# Antibody Fv variants against a bacterial DUF4926 domain-containing protein

Target, a bacterial DUF4926 domain-containing protein: MKSIPLLTLVALTEDLPDHRLTRGQIGTVVEHLEREGEHALLVEFSDENGQTYAMVDIRPDQLMVLHRKTEAA

Starting Fv (H: heavy, L: light, each numbered sequentially; target residues carry no prefix): VH: EVQLVESGPALVKPTQTLTLTCSFSGFSLSTSVTFDSWIRQPPGKALEWLALIVSRRSGDYITYSSSLKTRLTISKDTSKSQVVLTMTNMDPVDTATYYCARIPRDKGVPTNAFELWGRGTLVTVSS VL: QPVLTQPPSASGTPGQRVTISCSGSSSNIGAYSVSWYQQVPGTAPKLLIYGNNKRPSGVPDRFSGSKSATSASLAISGLQSEDEADYYCAASEDSSNLTTVFGGGTKLTVL

All structures and binding changes described here are computational predictions, and none has been checked by measurement.

1. H:Gly108→Lys and L:Ser33→Ala replace a CDR-H3 glycine that grazes Arg35 and Asp57 and a CDR-L1 serine that packs on Asp18 and shares a backbone hydrogen bond with it. Predicted binding is improved, and this variant becomes the parent. In a shifted pose, H:Lys108 hydrogen-bonds through its backbone to Arg35 and packs on Glu36 and Glu38, while L:Ala33 has no lasting contact. A long, positive side chain plausibly suits these acidic neighbours, although neither mutation is tested alone.

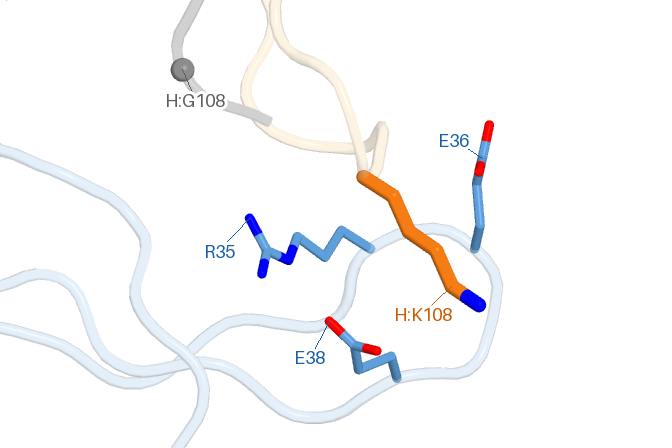
H:Gly108→Lys near Arg35, Glu36 and Glu38, with the old binder laid onto the new pose (old side chain gray, new orange, target residues blue). Each close-up shows one of several predicted models, with close polar atoms joined by dashes; the discussion ignores those that don't recur across predictions.

2. H:Val54→Leu and H:Arg57→Asp both fall in CDR-H2. The valine packs on Met55, and the arginine holds Glu31 through packing, a salt bridge and a backbone hydrogen bond. Predicted affinity is much lower, and the parent is kept. No reliable pose emerges, so new contacts cannot be read, but an aspartate would be expected to repel Glu31.

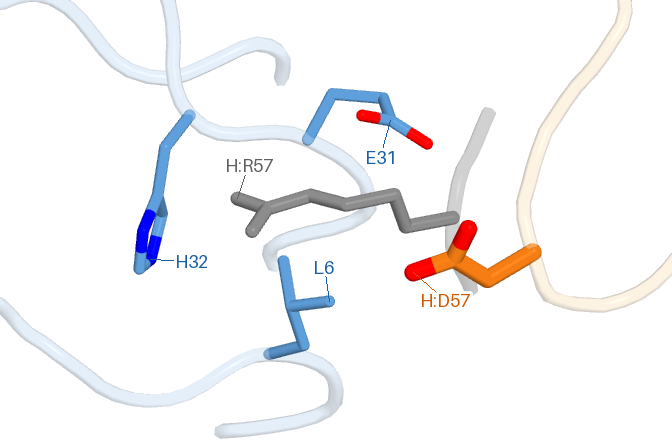
H:Arg57→Asp with Leu6, Glu31 and His32.

3. This variant combines H:Ser58→Tyr with H:Lys108→Thr. The CDR-H2 serine packs on Val30 and hydrogen-bonds to its backbone, while the lysine reaches Arg35, Glu36 and Glu38. The modelled interaction gets much weaker. H:Tyr58 lies against Leu6 and Leu7 instead, and H:Thr108 hydrogen-bonds to Glu36 but no longer reaches Arg35 or Glu38. H:Arg56 also leaves Val30 and Leu42, suggesting that the new contacts do not make up for a loosened CDR-H2.

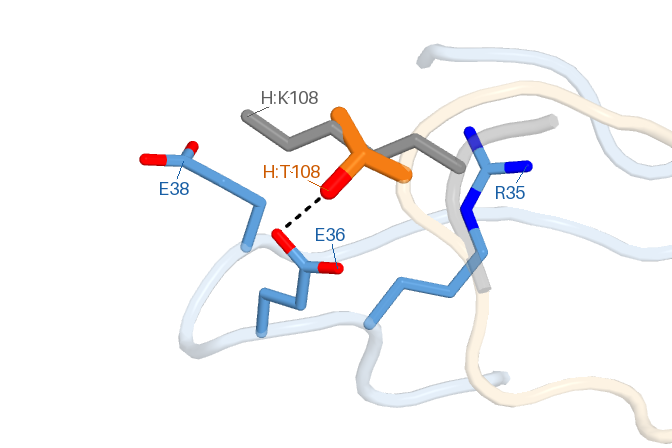
H:Lys108→Thr with Arg35, Glu36 and Glu38.

4. H:Arg57→Lys changes the salt-bridge partner of Glu31, and H:Lys108→Gly removes the side chain lying on Glu36 and Glu38. Predicted binding is reduced. The pose shifts, with H:Lys57 keeping the packing and backbone hydrogen bond to Glu31 but not the salt bridge, and H:Gly108 only brushing Asp57. Positive charge alone may not reproduce the reach and geometry of arginine, though the loss at H:108 could equally be responsible.

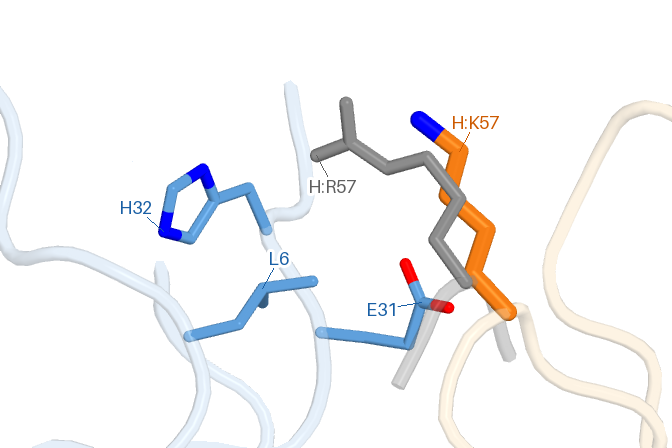
H:Arg57→Lys with Leu6, Glu31 and His32.

5. H:Arg57→Gly removes the side chain paired with Glu31, while L:Tyr32→Asp replaces a CDR-L1 ring that packs on Arg20. Predicted affinity is far lower. The binder shifts, H:Gly57 makes no persistent contact, and L:Asp32 hydrogen-bonds to His19. H:Arg105 picks up a salt bridge to Glu31, but neighbouring CDR-H2 contacts with Val30 and Leu42 are lost, which suggests that H:Arg57 helps to position its loop.

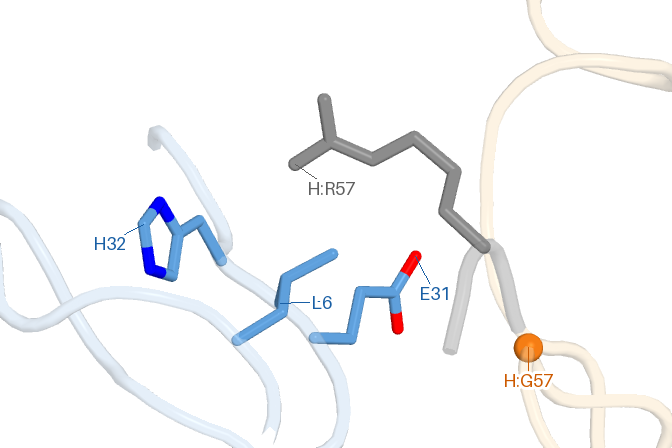
H:Arg57→Gly with Leu6, Glu31 and His32.

6. H:Arg56→Thr is paired with H:Asp106→Tyr. The CDR-H2 arginine packs on Val30, Leu42 and Met55 and forms a salt bridge with Glu44, whereas the CDR-H3 aspartate only skims Glu34, Arg35 and Glu36. Predicted binding is sharply reduced. H:Thr56 loses the salt bridge and merely grazes the hydrophobic residues, and H:Tyr106 just brushes Arg35. Threonine is probably too short to cover this patch on the target's strands.

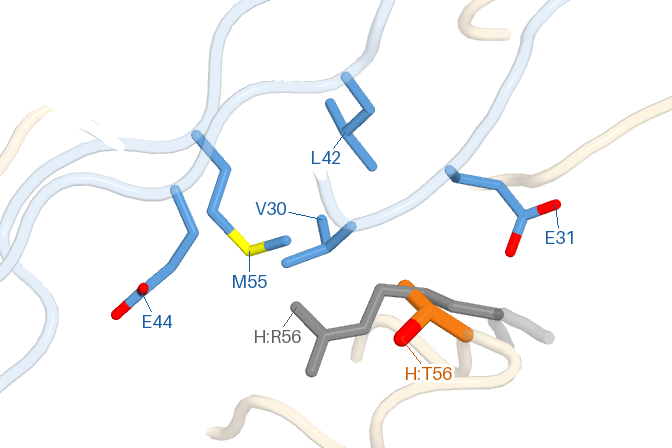
H:Arg56→Thr with Val30, Glu31, Leu42, Glu44 and Met55.

7. H:Arg56→Gly again accompanies H:Asp106→Tyr, replacing the arginine that spans Val30, Leu42, Glu44 and Met55 and the aspartate lightly touching Glu34 to Glu36. The modelled interaction becomes much weaker. The complex has no dependable pose. A need for bulk at H:56 would fit, but the tyrosine shared with variant 6 could contribute to both results.

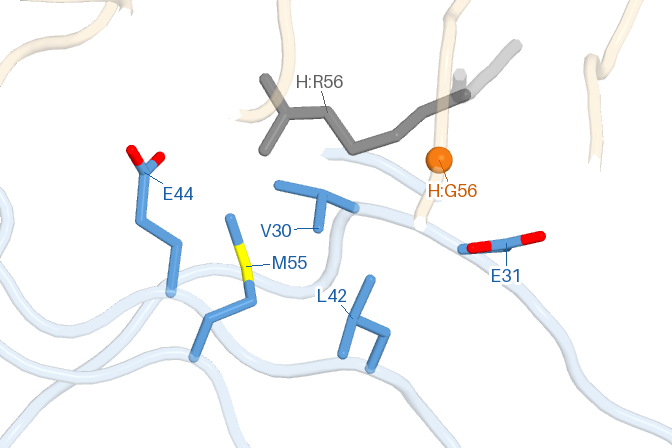
H:Arg56→Gly with Val30, Glu31, Leu42, Glu44 and Met55.

8. H:Arg56→Phe replaces the same arginine on the hydrophobic patch and Glu44, and H:Tyr61→Asn replaces a CDR-H2 ring packed on Thr52 and Met55. Predicted affinity is higher, and both mutations pass into the new parent. H:Phe56 packs on Val30, Glu31 and Met55, while H:Asn61 retains the tyrosine's packing partners and hydrogen-bonds to Glu44 and Thr52. H:Ser58 lets go of Val30. The mutations appear complementary: the ring covers nonpolar surface, and the amide gives Glu44 a polar partner in place of arginine.

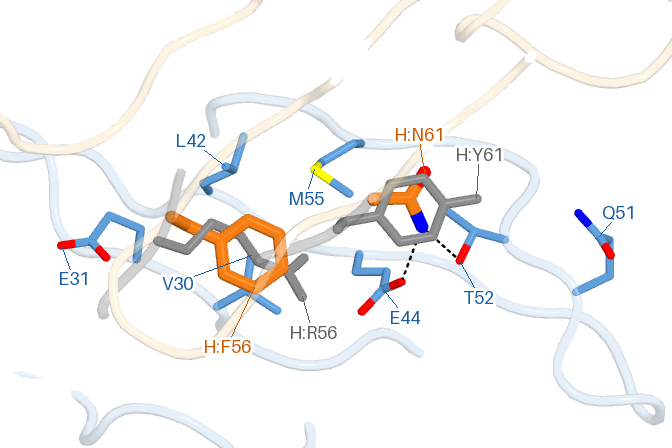
H:Arg56→Phe and H:Tyr61→Asn with Val30, Glu31, Leu42, Glu44, Gln51, Thr52 and Met55.

9. H:Phe56→His alters the ring on Val30, Glu31 and Met55, and H:Pro110→Tyr replaces a CDR-H3 proline resting on Arg35 and Asp57. The modelled interaction gets weaker. H:His56 keeps Val30 and Glu31 but loses Met55, H:Tyr110 finds no stable contact, and H:Lys108 comes away from Glu36. The smaller, more polar ring probably covers the patch less well, and removing proline may also loosen CDR-H3.

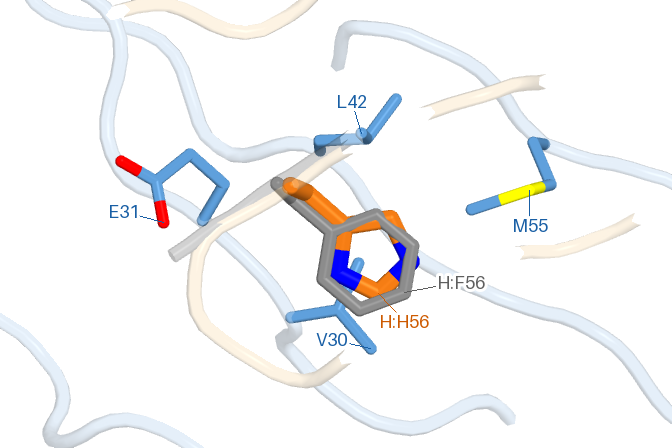
H:Phe56→His with Val30, Glu31, Leu42 and Met55.

10. H:Ser55→Thr in CDR-H2 and L:Asp94→Gly in CDR-L3 change residues with no consistent target contact in the parent. Predicted binding is improved, making this variant the parent. H:Thr55 remains out of contact, while L:Gly94 makes a backbone hydrogen bond to Arg20, as the aspartate did in the starting design. H:Pro110 leaves Asp57, and L:Ser96 loses its hydrogen bond to the Tyr53 backbone. These contacts do not clearly explain the gain, which may involve loop conformation.

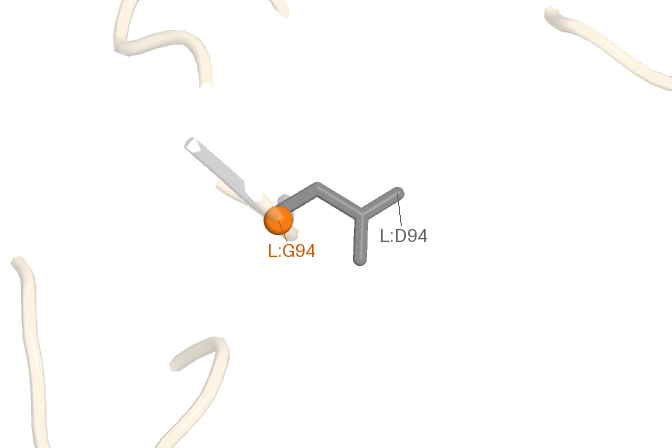
L:Asp94→Gly, with no target residue near enough to be drawn.

11. H:Asp106→Pro replaces a residue that now shares a backbone hydrogen bond with Glu36, and L:Leu98→Gln replaces a CDR-L3 leucine packed on Met55. Predicted affinity is much lower. H:Pro106 packs on Leu33 without that bond, and L:Gln98 hardly reaches Met55. H:Val33 also leaves Leu42, and H:Asn61 loses its bond to Glu44. Proline may distort the loop backbone, and glutamine is likely a poorer partner for methionine.

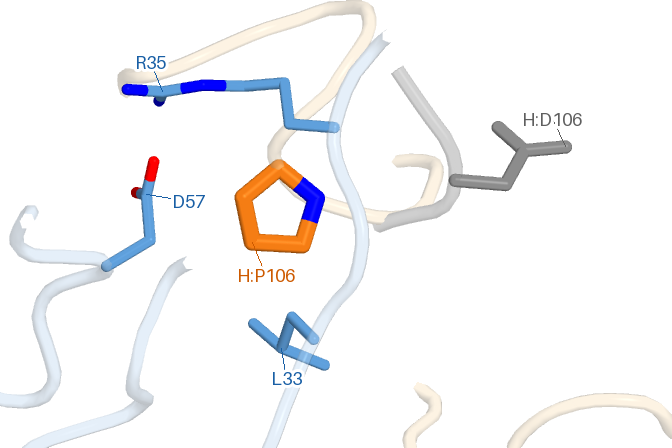
H:Asp106→Pro with Leu33, Arg35 and Asp57, the old binder laid onto the new pose.

12. This variant carries H:Lys107→Trp and L:Asn97→Tyr. The CDR-H3 lysine grazes Arg35 and Glu36. The CDR-L3 asparagine hydrogen-bonds to His19 and the Met55 backbone, pairs backbone to backbone with Tyr53, and packs on Ala54. Predicted binding is greatly reduced. Yet H:Trp107 packs broadly on Arg35, Glu38, His39, Ala40, Asp57 and Arg59, and L:Tyr97 keeps the His19, Tyr53 and Ala54 contacts while adding Val56. The bond to the Met55 backbone is lost and may matter, but the contacts alone do not account for so large a drop.

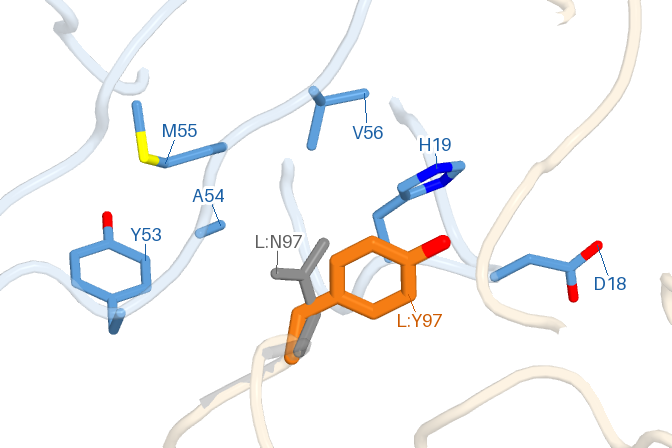
L:Asn97→Tyr with Asp18, His19, Tyr53, Ala54, Met55 and Val56.

13. H:Val54→Phe enlarges a residue packed on Met55, and L:Asn97→Tyr again replaces the asparagine linking His19 to the Tyr53–Met55 strand. The modelled interaction is far weaker. No trustworthy pose is found, possibly because rings on both sides of Met55 crowd the strand.

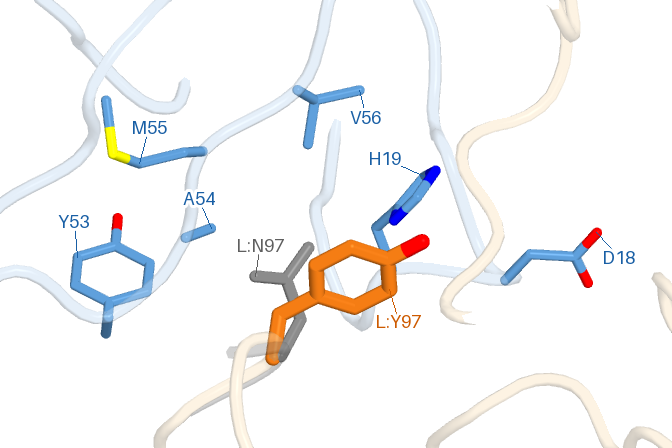
L:Asn97→Tyr with Asp18, His19, Tyr53, Ala54, Met55 and Val56, the variant laid onto the earlier design's pose.

14. H:Asp106→Ala changes the residue whose backbone pairs with Glu36, and L:Asn97→His changes the one bonded to His19, Tyr53 and Met55. Predicted affinity falls steeply. The pose is too uncertain to interpret. Histidine, like tyrosine, may be unable to match the hydrogen-bond geometry of the compact amide, although the alanine could also be at fault.

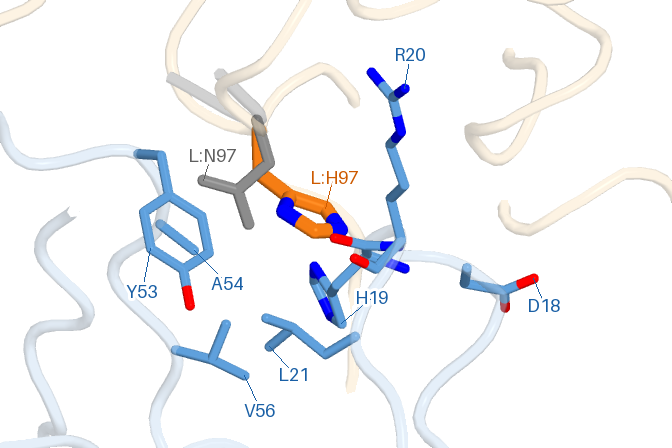
L:Asn97→His with Asp18, His19, Arg20, Leu21, Tyr53, Ala54 and Val56, the variant laid onto the earlier design's pose.

15. H:Val54→Leu lengthens the side chain on Met55, and H:Lys107→Arg exchanges the basic residue that skims Arg35 and Glu36. Predicted binding is reduced, so the parent stands. Both new residues keep the old contacts, but H:Asn61 loses its hydrogen bond to Glu44 and its packing on Met55. The larger leucine may be displacing this neighbour.

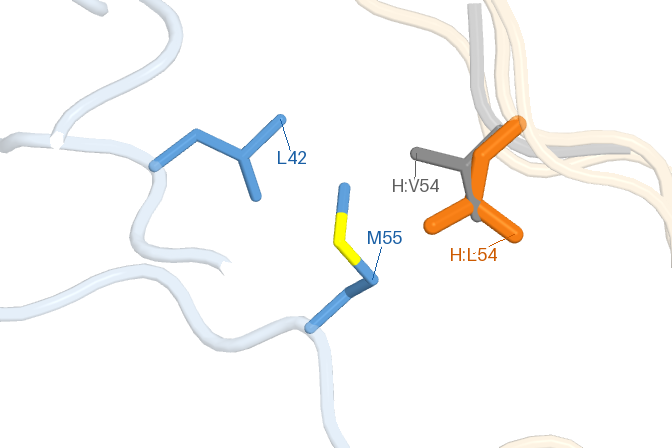
H:Val54→Leu with Leu42 and Met55.

Variant 10 is the best design overall, with a confidently modelled interface and much higher predicted affinity than the starting Fv. It carries H:Ser55→Thr, H:Arg56→Phe, H:Tyr61→Asn, H:Gly108→Lys, L:Ser33→Ala and L:Asp94→Gly.

Final Fv: VH: EVQLVESGPALVKPTQTLTLTCSFSGFSLSTSVTFDSWIRQPPGKALEWLALIVTFRSGDNITYSSSLKTRLTISKDTSKSQVVLTMTNMDPVDTATYYCARIPRDKKVPTNAFELWGRGTLVTVSS VL: QPVLTQPPSASGTPGQRVTISCSGSSSNIGAYAVSWYQQVPGTAPKLLIYGNNKRPSGVPDRFSGSKSATSASLAISGLQSEDEADYYCAASEGSSNLTTVFGGGTKLTVL

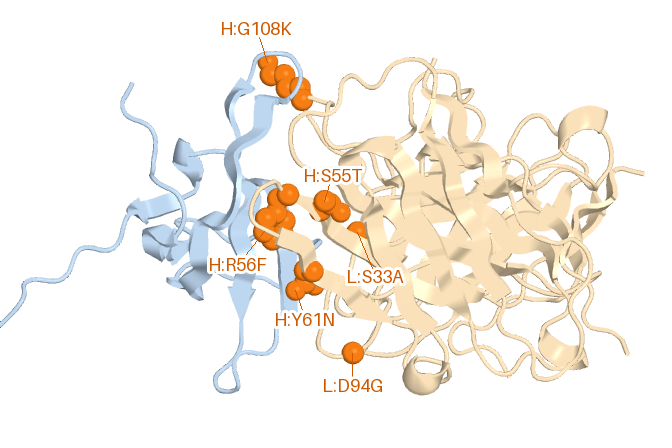
The whole final complex, with the target pale blue, the binder pale orange and side chains that differ from the start as orange spheres.

The predictions favor hydrophobic cover over the target's Val30, Leu42 and Met55, supplied by a large nonpolar ring at H:56 together with H:Val33, H:Phe35, a compact H:Val54 and L:Leu98. Around this patch they favor arginine at H:57 for Glu31, a small amide at H:61 for Glu44 and Thr52, and lysine at H:108 along Glu36 and Glu38, with H:Arg105 paired to Asp57. On the light chain, L:Asn97 ties His19 to the Tyr53–Met55 strand, while L:Tyr32, L:Ala33 and L:Gly94 meet the Asp18–Arg20 loop through packing and backbone hydrogen bonds.

Because every variant pairs mutations, these individual preferences remain inferences. The predictions argue against small or more polar replacements for H:Phe56, residues larger than valine at H:54, rings at L:97, and the substitutions tried for H:Arg57 and H:Asp106. They also give little reason to add bulk simply to touch more of the target.